The target was cytidylate kinase from Syntrophus.

Target sequence: MKKETRSLDQLVSAQLARWHTRQAAQKKMEEEKPKPCMTISIDPGSGGVEIAKRLASLLGMDLLGSEIIQRIAESSEKSEEAVKSLDEKETSKLNSWLSSLFATQHLTPDEYLRHLTRVVGAIGKYGNAMLLGRGAQYILPRETTFRTRIIAPLDMRIEKAEKARNQSRKDAEDFVLKMEYDRRSFVEQYFHRDVTNPLDYDLVLNTENLSIDAAVATLETAFKAKFKGM

Starting nanobody sequence: QVQLVESGGGSVQAGGSLRLSCAASGYIDDFFGIAWFRQAPGKGDERVAVIESYFFETNYADSVKGRFTISQDNAKNTVYLQMNSLKPEDTALYYCASTFFLGATGEYDNWGQGTQVTVSS

Folding the sequences together gives this model.
């Protein structure tokens, strides 16, 4: 049994290579449209990470956490590498989409936001990806993306933070509220949206009284129903 | 990049308690998860507990639910496994592993060397 250590940069490079290989195979086979994507906005303490991991495995999707998306988007070099596998036609479609997005949503020109939207947009063209956070639900086209938010009551999430972090109830509450503020502020700053608005999602799932298995089954069914025949 | 060092193992009588520590060095990021695994003699690896640092989600194997508790202290970059009501079948080499969100298949990116726990009847 050999256990290998991998850095985040090695995982990023492997993902970029996988997208290149997938795109080449799609062109050679003249396959139909890329498989749809899913975005998941996870309230911390809601159980959403385990749900996302199981669902991505079940659907055979690439699972892209906020860390890897952010790592790529922070670098002009990595951001351009992420889009390199698109041909000229797909790149032109991506650029048109992003221009329209910035104009219609009145997004502020910002170097990080420009990189973020290009990277996420490119992932949407590669397809078959589950994106966690970073406002991906506001970047990807609705017709090819299933947008999910996973929530739970605040008191339950505070209790989980208290136990997991060995904090007093008061300190856990302050921590959770600060996280909510920071997440809400990020979305508001860059996308001028309220991340809690249910109209921004195809499905909002409250896990208070749902098992992880039930949540996964529900999301799988809803995802397949939206994209039946695709 | 991340190096994981376990401590706190030892020998204890059945019904006793131990607290294991997994100290992370060389990398600090609130967005990756840490799991405890154990390998008993002649058996395969079992993931007994996992904590996702940023989302503070915890999950446990059925064999340890109610007896083991995973938690973390971000100030010390340390993840703990509190093991109560220990049984002889809990005897194993316990080791921690870390993962980034990129591994949807449950792959782990860094592994510790482990600490031995022995529970006598």
């Amino acid at each position: 049994m050999k256990k290998e250590t991998r850095s985040l940069d090695q995982l990023v490079s492997a993902q970029l290579a996988r997208w290149h290989t997938r795109q080449a195979a799609q062109k050679k086979m003249e396959e139909e449209k890329p498989k749809p994507c899913m975005t998941i906005s996870i309230d911390p303490g809601s159980g959403g990470v385990e749900i996302a991991k199981r669902l991505a495995s079940l659907l055979g999707m690439d699972l892209l956490g906020s860390e890897i998306i952010q790592r790529i988007a922070e670098s002009s070099e990595k951001s351009e590498e992420a889009v390199k596998s698109l041909d000229e036609k797909e790149t032109s479609k991506l650029n048109s989409w992003l221009s329209s997005l910035f104009a219609t949503q009145h997004l502020t020109p910002d170097e990080y936001l420009r990189h973020l939207t290009r990277v996420v947009g490119a992932i949407g063209k590669y397809g078959n990806a589950m994106l966690l956070g970073r406002g991906a639900q506001y970047i990807l086209p609705r017709e090819t993306t299933f947008r999910t938010r996973i929530i739970a009551p605040l008191d339950m999430r505070i209790e989980k933070a208290e136990k997991a972090r060995n904090q007093s109830r008061k300190d856990a509450e302050d921590f959770v509220l600060k996280m909510e503020y920071d997440r809400r502020s990020f979305v508001e700053q860059y996308f001028h949206r309220d991340v809690t608005n249910p109209l921004d999602y195809d499905l909002v799932l409250n896990t208070e009284n749902l098992s992880i298995d039930a949540a996964v089954a529900t999301l799988e069914t809803a995802f397949k129903a939206k994209f039946k025949g695709m | 990049q991340v190096q994981l060092v376990e401590s706190g193992g030892g020998s204890v009588q059945a019904g006793g308690s131990l607290r294991l520590s997994c100290a992370a060095s060389g990398y600090i990021d609130d967005f990756f998860g840490i799991a405890w695994f154990r390998q008993a003699p002649g058996k395969g690896d079992e993931r007994v507990a996992v904590i996702e640092s940023y989302f503070f989600e915890t999950n446990y194997a059925d064999s340890v639910k109610g007896r083991f508790t995973i938690s973390q202290d971000n100030a010390k970059n340390t993840v703990y496994l509190q093991m109560n009501s220990l049984k002889p079948e809990d005897t194993a080499l316990y080791y921690c592993a870390s993962t980034f969100f990129l591994g949807a298949t449950g792959e782990y990116d860094n592994w510790g060397q482990g600490t031995q726990v022995t529970v006598s009847s």

All structures and binding outcomes described here came from prediction rather than experiment.

The first round made the substitution F55I in the nanobody's CDR2 (residues are numbered sequentially along each chain). Phe55 had rested against the target's Ile42, Pro44 and Val49, with a backbone hydrogen bond to Gly45. The change was predicted to impair binding severely and was dropped. Isoleucine kept the hydrogen bond and the Val49 contact but lost Ile42 and Pro44, suggesting that this hydrophobic site needed the reach of the ring.

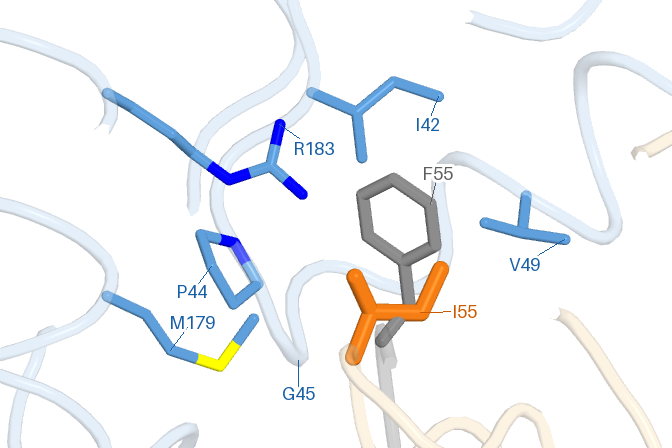
F55I, with the old side chain in gray, the new one in orange, and target residues including Ile42, Pro44 and Val49 in blue. Throughout, dashed lines are the polar contacts of just the one model drawn; the text follows the consensus of the predictions, so the two can differ.

Next, D29E in CDR1 was paired with N59R in CDR2. Asp29 had no consistent partner, and Asn59 only grazed the target's Glu50 and Ile212. Predicted binding was essentially unchanged, so the starting design remained the baseline. Glu29 formed a salt bridge with target Arg165, and Arg59 with target Glu50. Arg59 also lay near the target's positively charged Lys53, which may have offset the gains.

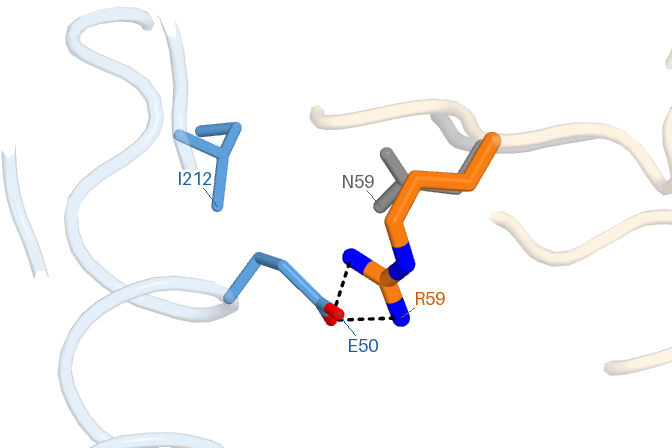
N59R beside target residues Glu50 and Ile212.

In CDR3, F101H replaced a phenylalanine that lay against target Val49 and Gly65. The modelled interaction stayed about as strong, and the substitution was not kept. Histidine settled against target Leu11 and Ile68 instead, while the binder's Phe100 and Leu102 lost Leu11 and Leu102 picked up target Glu67. The loop appeared to trade one set of contacts for a comparable one.

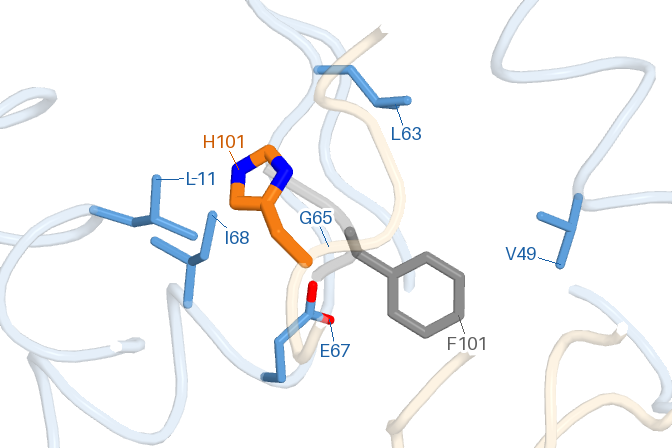
F101H among target residues Leu11, Val49, Gly65 and Ile68.

E57W altered a CDR2 glutamate that hydrogen-bonded to the target backbone at Gly47, Gly48, Val49 and Glu50. It was predicted to destabilize the complex greatly and was discarded. The variant could not be placed reliably on the target, so its contacts were unknown. This target stretch lay at the start of a helix, where exposed backbone NH groups suit a carboxylate, and a bulky, uncharged tryptophan probably could not satisfy them.

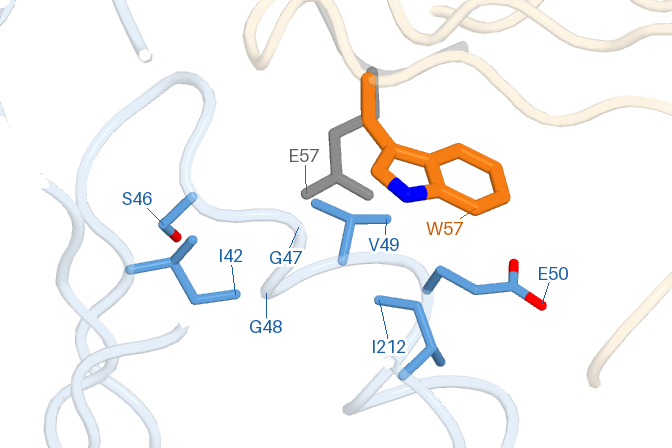
E57W at the target segment from Ser46 to Glu50.

The following round tried Y108P in CDR3, where tyrosine had only brushed target Glu4 and Arg6. The change was predicted to be harmless but no improvement, and the baseline stood. Proline stayed in marginal contact with Arg6, and the binder's Glu107 lost its salt bridge to that residue. Neither the tyrosine ring nor that bridge seemed to contribute much.

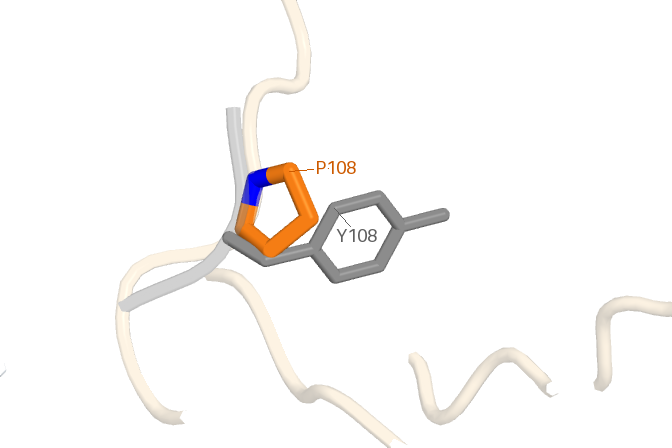
Y108P, with no target residue close enough to be drawn.

G103T added a side chain at a CDR3 position that had no lasting contact with the target. Predicted binding was improved, and this design became the baseline. Thr103 itself only skimmed target Leu63, but its surroundings shifted. The binder's Phe101 now lay against target Leu8, Leu11, Glu67 and Ile68, and its Leu102 against target Val49, Lys53 and Leu63. In CDR1, Asp29 gained a salt bridge to target Arg165 and Phe32 met target Val49, although Phe31 lost target Glu67. Replacing a flexible glycine may have favored a different seating of the loop.

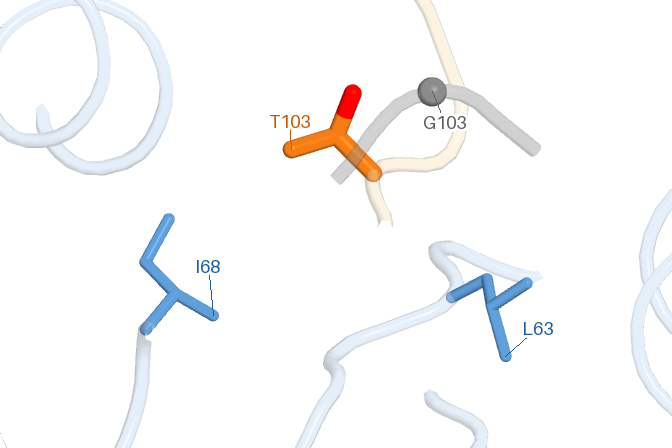
G103T near target residues Leu63 and Ile68.

F56Q and F101M were then made together. Phe56 of CDR2 had been surrounded by target Pro44, Gly45, Arg157, Lys160, Ala161, Phe175, Val176 and Met179, while Phe101 covered the patch around target Leu11 and Ile68. The modelled interaction got much weaker, and neither was kept. Gln56 touched only target Ala161, Arg165 and Phe175, and Met101 only Leu11 and Ile68. The framework's Ser71 and Gln72 also lost their hydrogen bonds to target Asn166. A polar amide in a largely hydrophobic pocket was a plausible cause, though the substitutions were not tested separately.

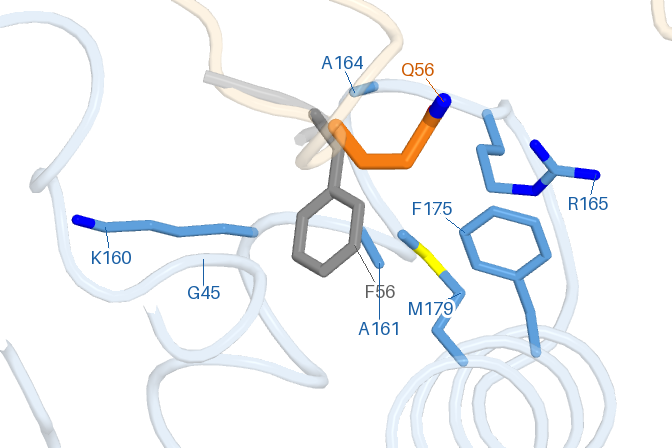
F56Q among target residues including Ala161, Arg165, Phe175 and Met179.

E52Y exchanged a CDR2 glutamate that touched target Val49 and formed a salt bridge with Lys53. It was predicted to stabilize the complex and was carried forward. Tyrosine lay against target Val49 and Glu50 and hydrogen-bonded to the latter, while the framework's Arg47 gained a salt bridge to the same glutamate. The ring probably offered more surface, and removing a negative charge may have made Glu50 easier to approach.

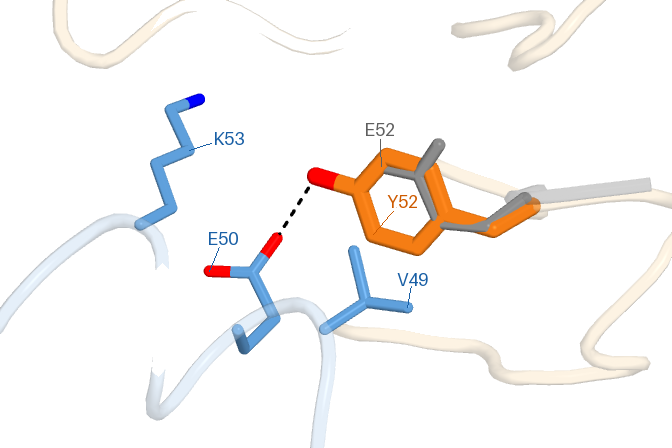
E52Y facing target residues Val49, Glu50 and Lys53.

At the same position, Y52R replaced the tyrosine that now engaged target Val49 and Glu50. Predicted binding was sharply reduced, so Tyr52 stayed. Arginine kept the Val49 contact and formed a salt bridge with Glu50, but sat close to target Lys53. Repulsion between like charges, together with loss of the ring, likely outweighed the new bridge.

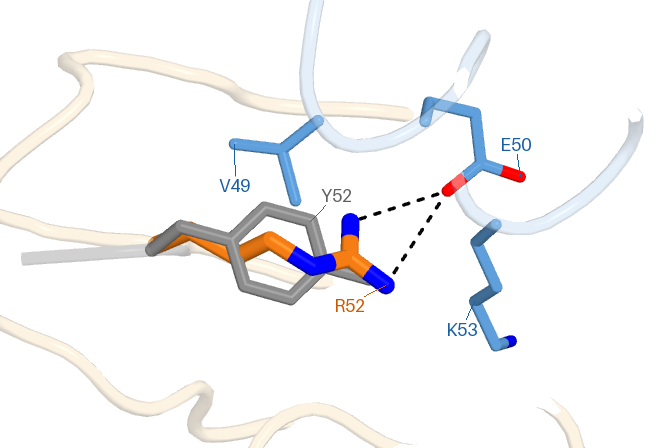
Y52R facing target residues Val49, Glu50 and Lys53.

Another round combined I51T with Y52H. Ile51 had leaned on target Ala164, and Tyr52 on target Val49 and Glu50. The pair was predicted to be very harmful and was set aside. Thr51 scarcely reached Ala164, and His52 held only Val49. The framework's Ser71 also lost Ala164, and both it and Gln72 lost their hydrogen bonds to target Asn166. The smaller side chains may have loosened both patches, but the blame could not be divided between them.

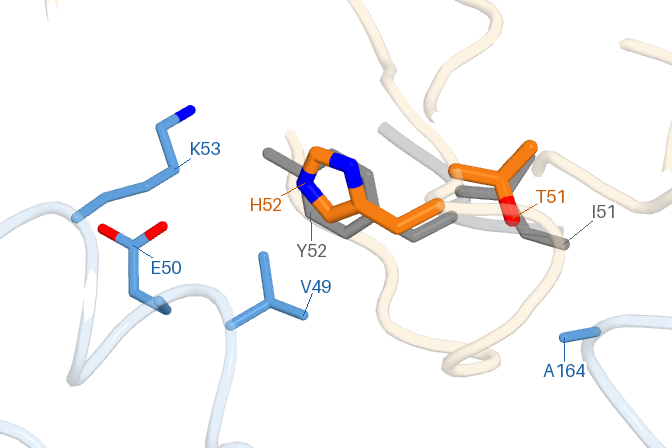
Y52H and I51T with target residues Val49, Glu50, Lys53 and Ala164.

L102I and G106D came together in CDR3. Leu102 had contacted target Val49, Lys53 and Leu63, whereas Gly106 hardly met Lys53. The modelled interaction got stronger, and both joined the baseline. Ile102 gave up Val49 for target Leu132, and Asp106 formed a salt bridge with Lys53. That lysine also gained a contact from the binder's Tyr52 and a hydrogen bond from the Thr103 backbone, while Phe101 reached target Val12. Better hydrophobic fit, charge pairing or both could have been responsible.

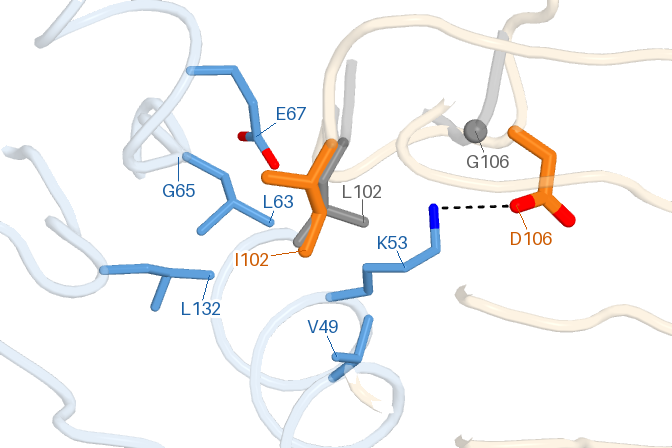
L102I and G106D with target residues including Lys53, Leu63 and Leu132.

F100P changed a CDR3 residue whose ring rested on target Leu8. This was predicted to impair binding, and phenylalanine was retained. Proline made only glancing contact with target Leu11 and Glu67. Further along the loop, Phe101 lost target Val12, and Ala104 lost target Ala56 and Ser57. Besides removing the aromatic ring, proline may have bent the loop away from its partners.

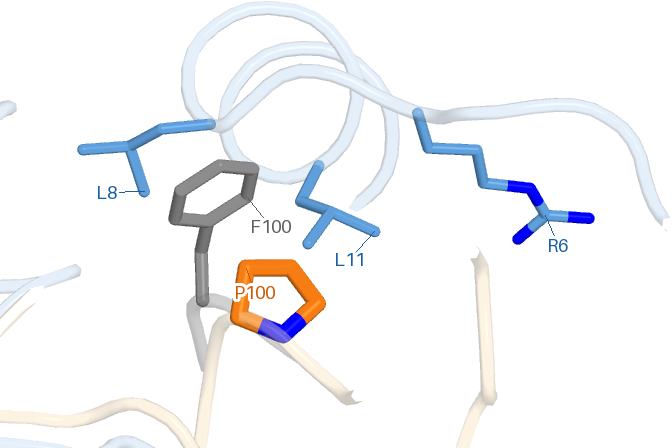
F100P near target residues Arg6, Leu8 and Leu11.

Y54E in CDR2 was tried with A104P in CDR3. Tyr54 had touched target Met179, and Ala104 target Ala56 and Ser57. Predicted binding was about the same, and the baseline did not change. Glu54 kept Met179 and formed a salt bridge with target Arg183, but approached the like-charged target Glu67. Pro104 preserved alanine's contacts and added target Leu63. Gains and penalties may have cancelled.

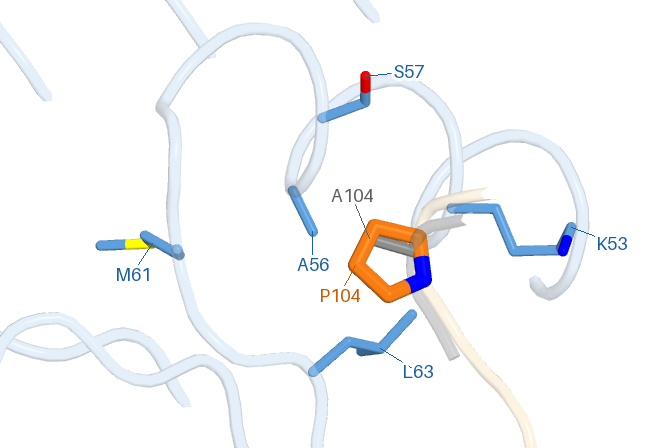
A104P beside target residues including Ala56, Ser57 and Leu63.

D106Q removed the charge from the CDR3 aspartate paired with target Lys53. The substitution was predicted to be harmless, though with no gain Asp106 stayed. Glutamine hydrogen-bonded to the same lysine, which lost its bond to the backbone of the binder's Thr105. A polar partner at position 106 therefore seemed to serve about as well as a charged one.

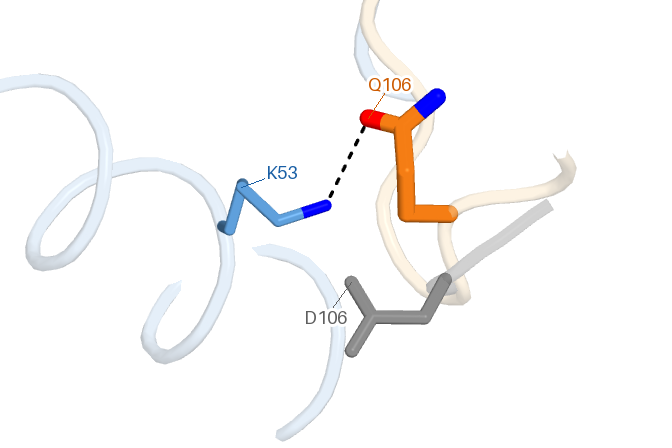
D106Q beside target residue Lys53.

Y52S shortened the CDR2 side chain that by now spanned target Val49, Glu50 and Lys53. It was predicted to destabilize the complex and was not adopted. Serine barely reached Val49 and made no hydrogen bond to Glu50, and the binder's Arg47 and Asn59 lost their hold on that glutamate too. A hydroxyl alone was apparently insufficient without the ring to carry it across the gap.

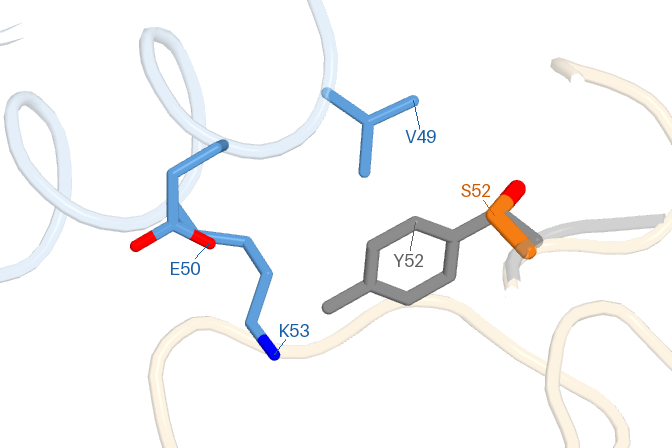
Y52S facing target residues Val49, Glu50 and Lys53.

F101W enlarged the CDR3 ring that lay among target Leu8, Leu11, Val12, Glu67 and Ile68. The modelled interaction was about equally strong, and Phe101 remained. Tryptophan kept Leu8, Leu11 and Glu67 but lost Val12 and Ile68. Together with the earlier histidine, this suggested a position that tolerated rings of different sizes.

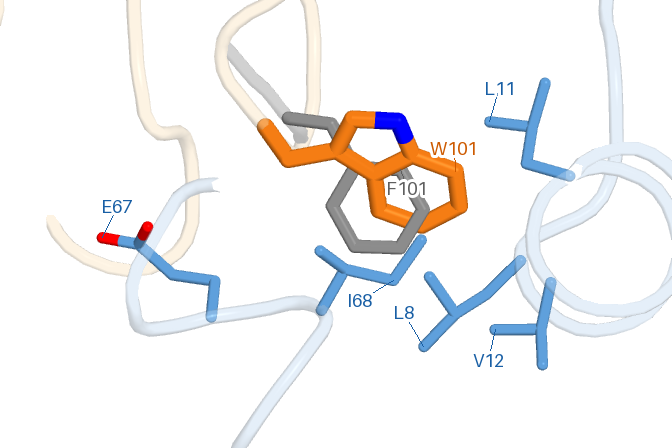
F101W among target residues Leu8, Leu11, Val12, Glu67 and Ile68.

The best design overall carried E52Y, L102I, G103T and G106D. Its predicted binding was greatly improved over the start, and its interface was modelled with confidence.

Final nanobody sequence: QVQLVESGGGSVQAGGSLRLSCAASGYIDDFFGIAWFRQAPGKGDERVAVIYSYFFETNYADSVKGRFTISQDNAKNTVYLQMNSLKPEDTALYYCASTFFITATDEYDNWGQGTQVTVSS

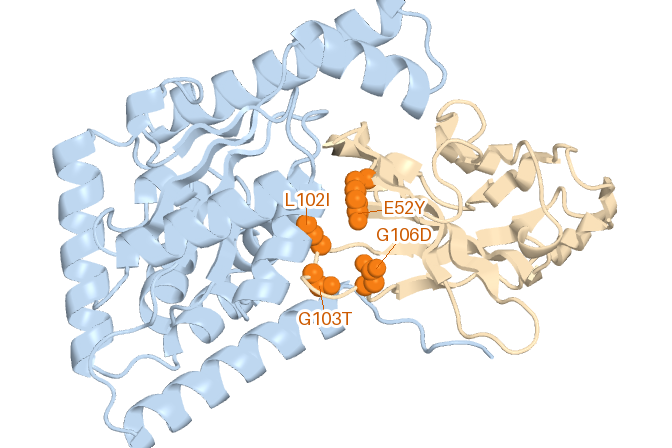
The whole final complex, with the target in pale blue, the binder in pale orange, and the side chains that differ from the start as orange spheres.

The predictions favored a binder anchored through CDR2. They preferred phenylalanine at position 55 against target Ile42, Pro44 and Val49, and glutamate at 57 against the target backbone from Gly48 to Glu50. At 52 they preferred tyrosine, whose uncharged ring and hydroxyl suited the neighboring opposite charges of target Glu50 and Lys53. Paired substitutions also pointed, less directly, to a large hydrophobic ring at 56 in the pocket around target Phe175, and to isoleucine at 51 against target Ala164, close to where the framework's Ser71 and Gln72 made hydrogen bonds.

In CDR3, the predictions favored phenylalanine at 100 and a ring at 101 along target Leu8 and Leu11, with threonine rather than glycine at 103. They also favored isoleucine at 102 combined with an acidic or polar partner for target Lys53 at 106. The changes to avoid were smaller or more polar replacements for the CDR2 rings, tryptophan at 57, arginine at 52 and proline at 100. New salt bridges that also placed the side chain beside a like charge on the target brought no predicted gain in the designs that carried them.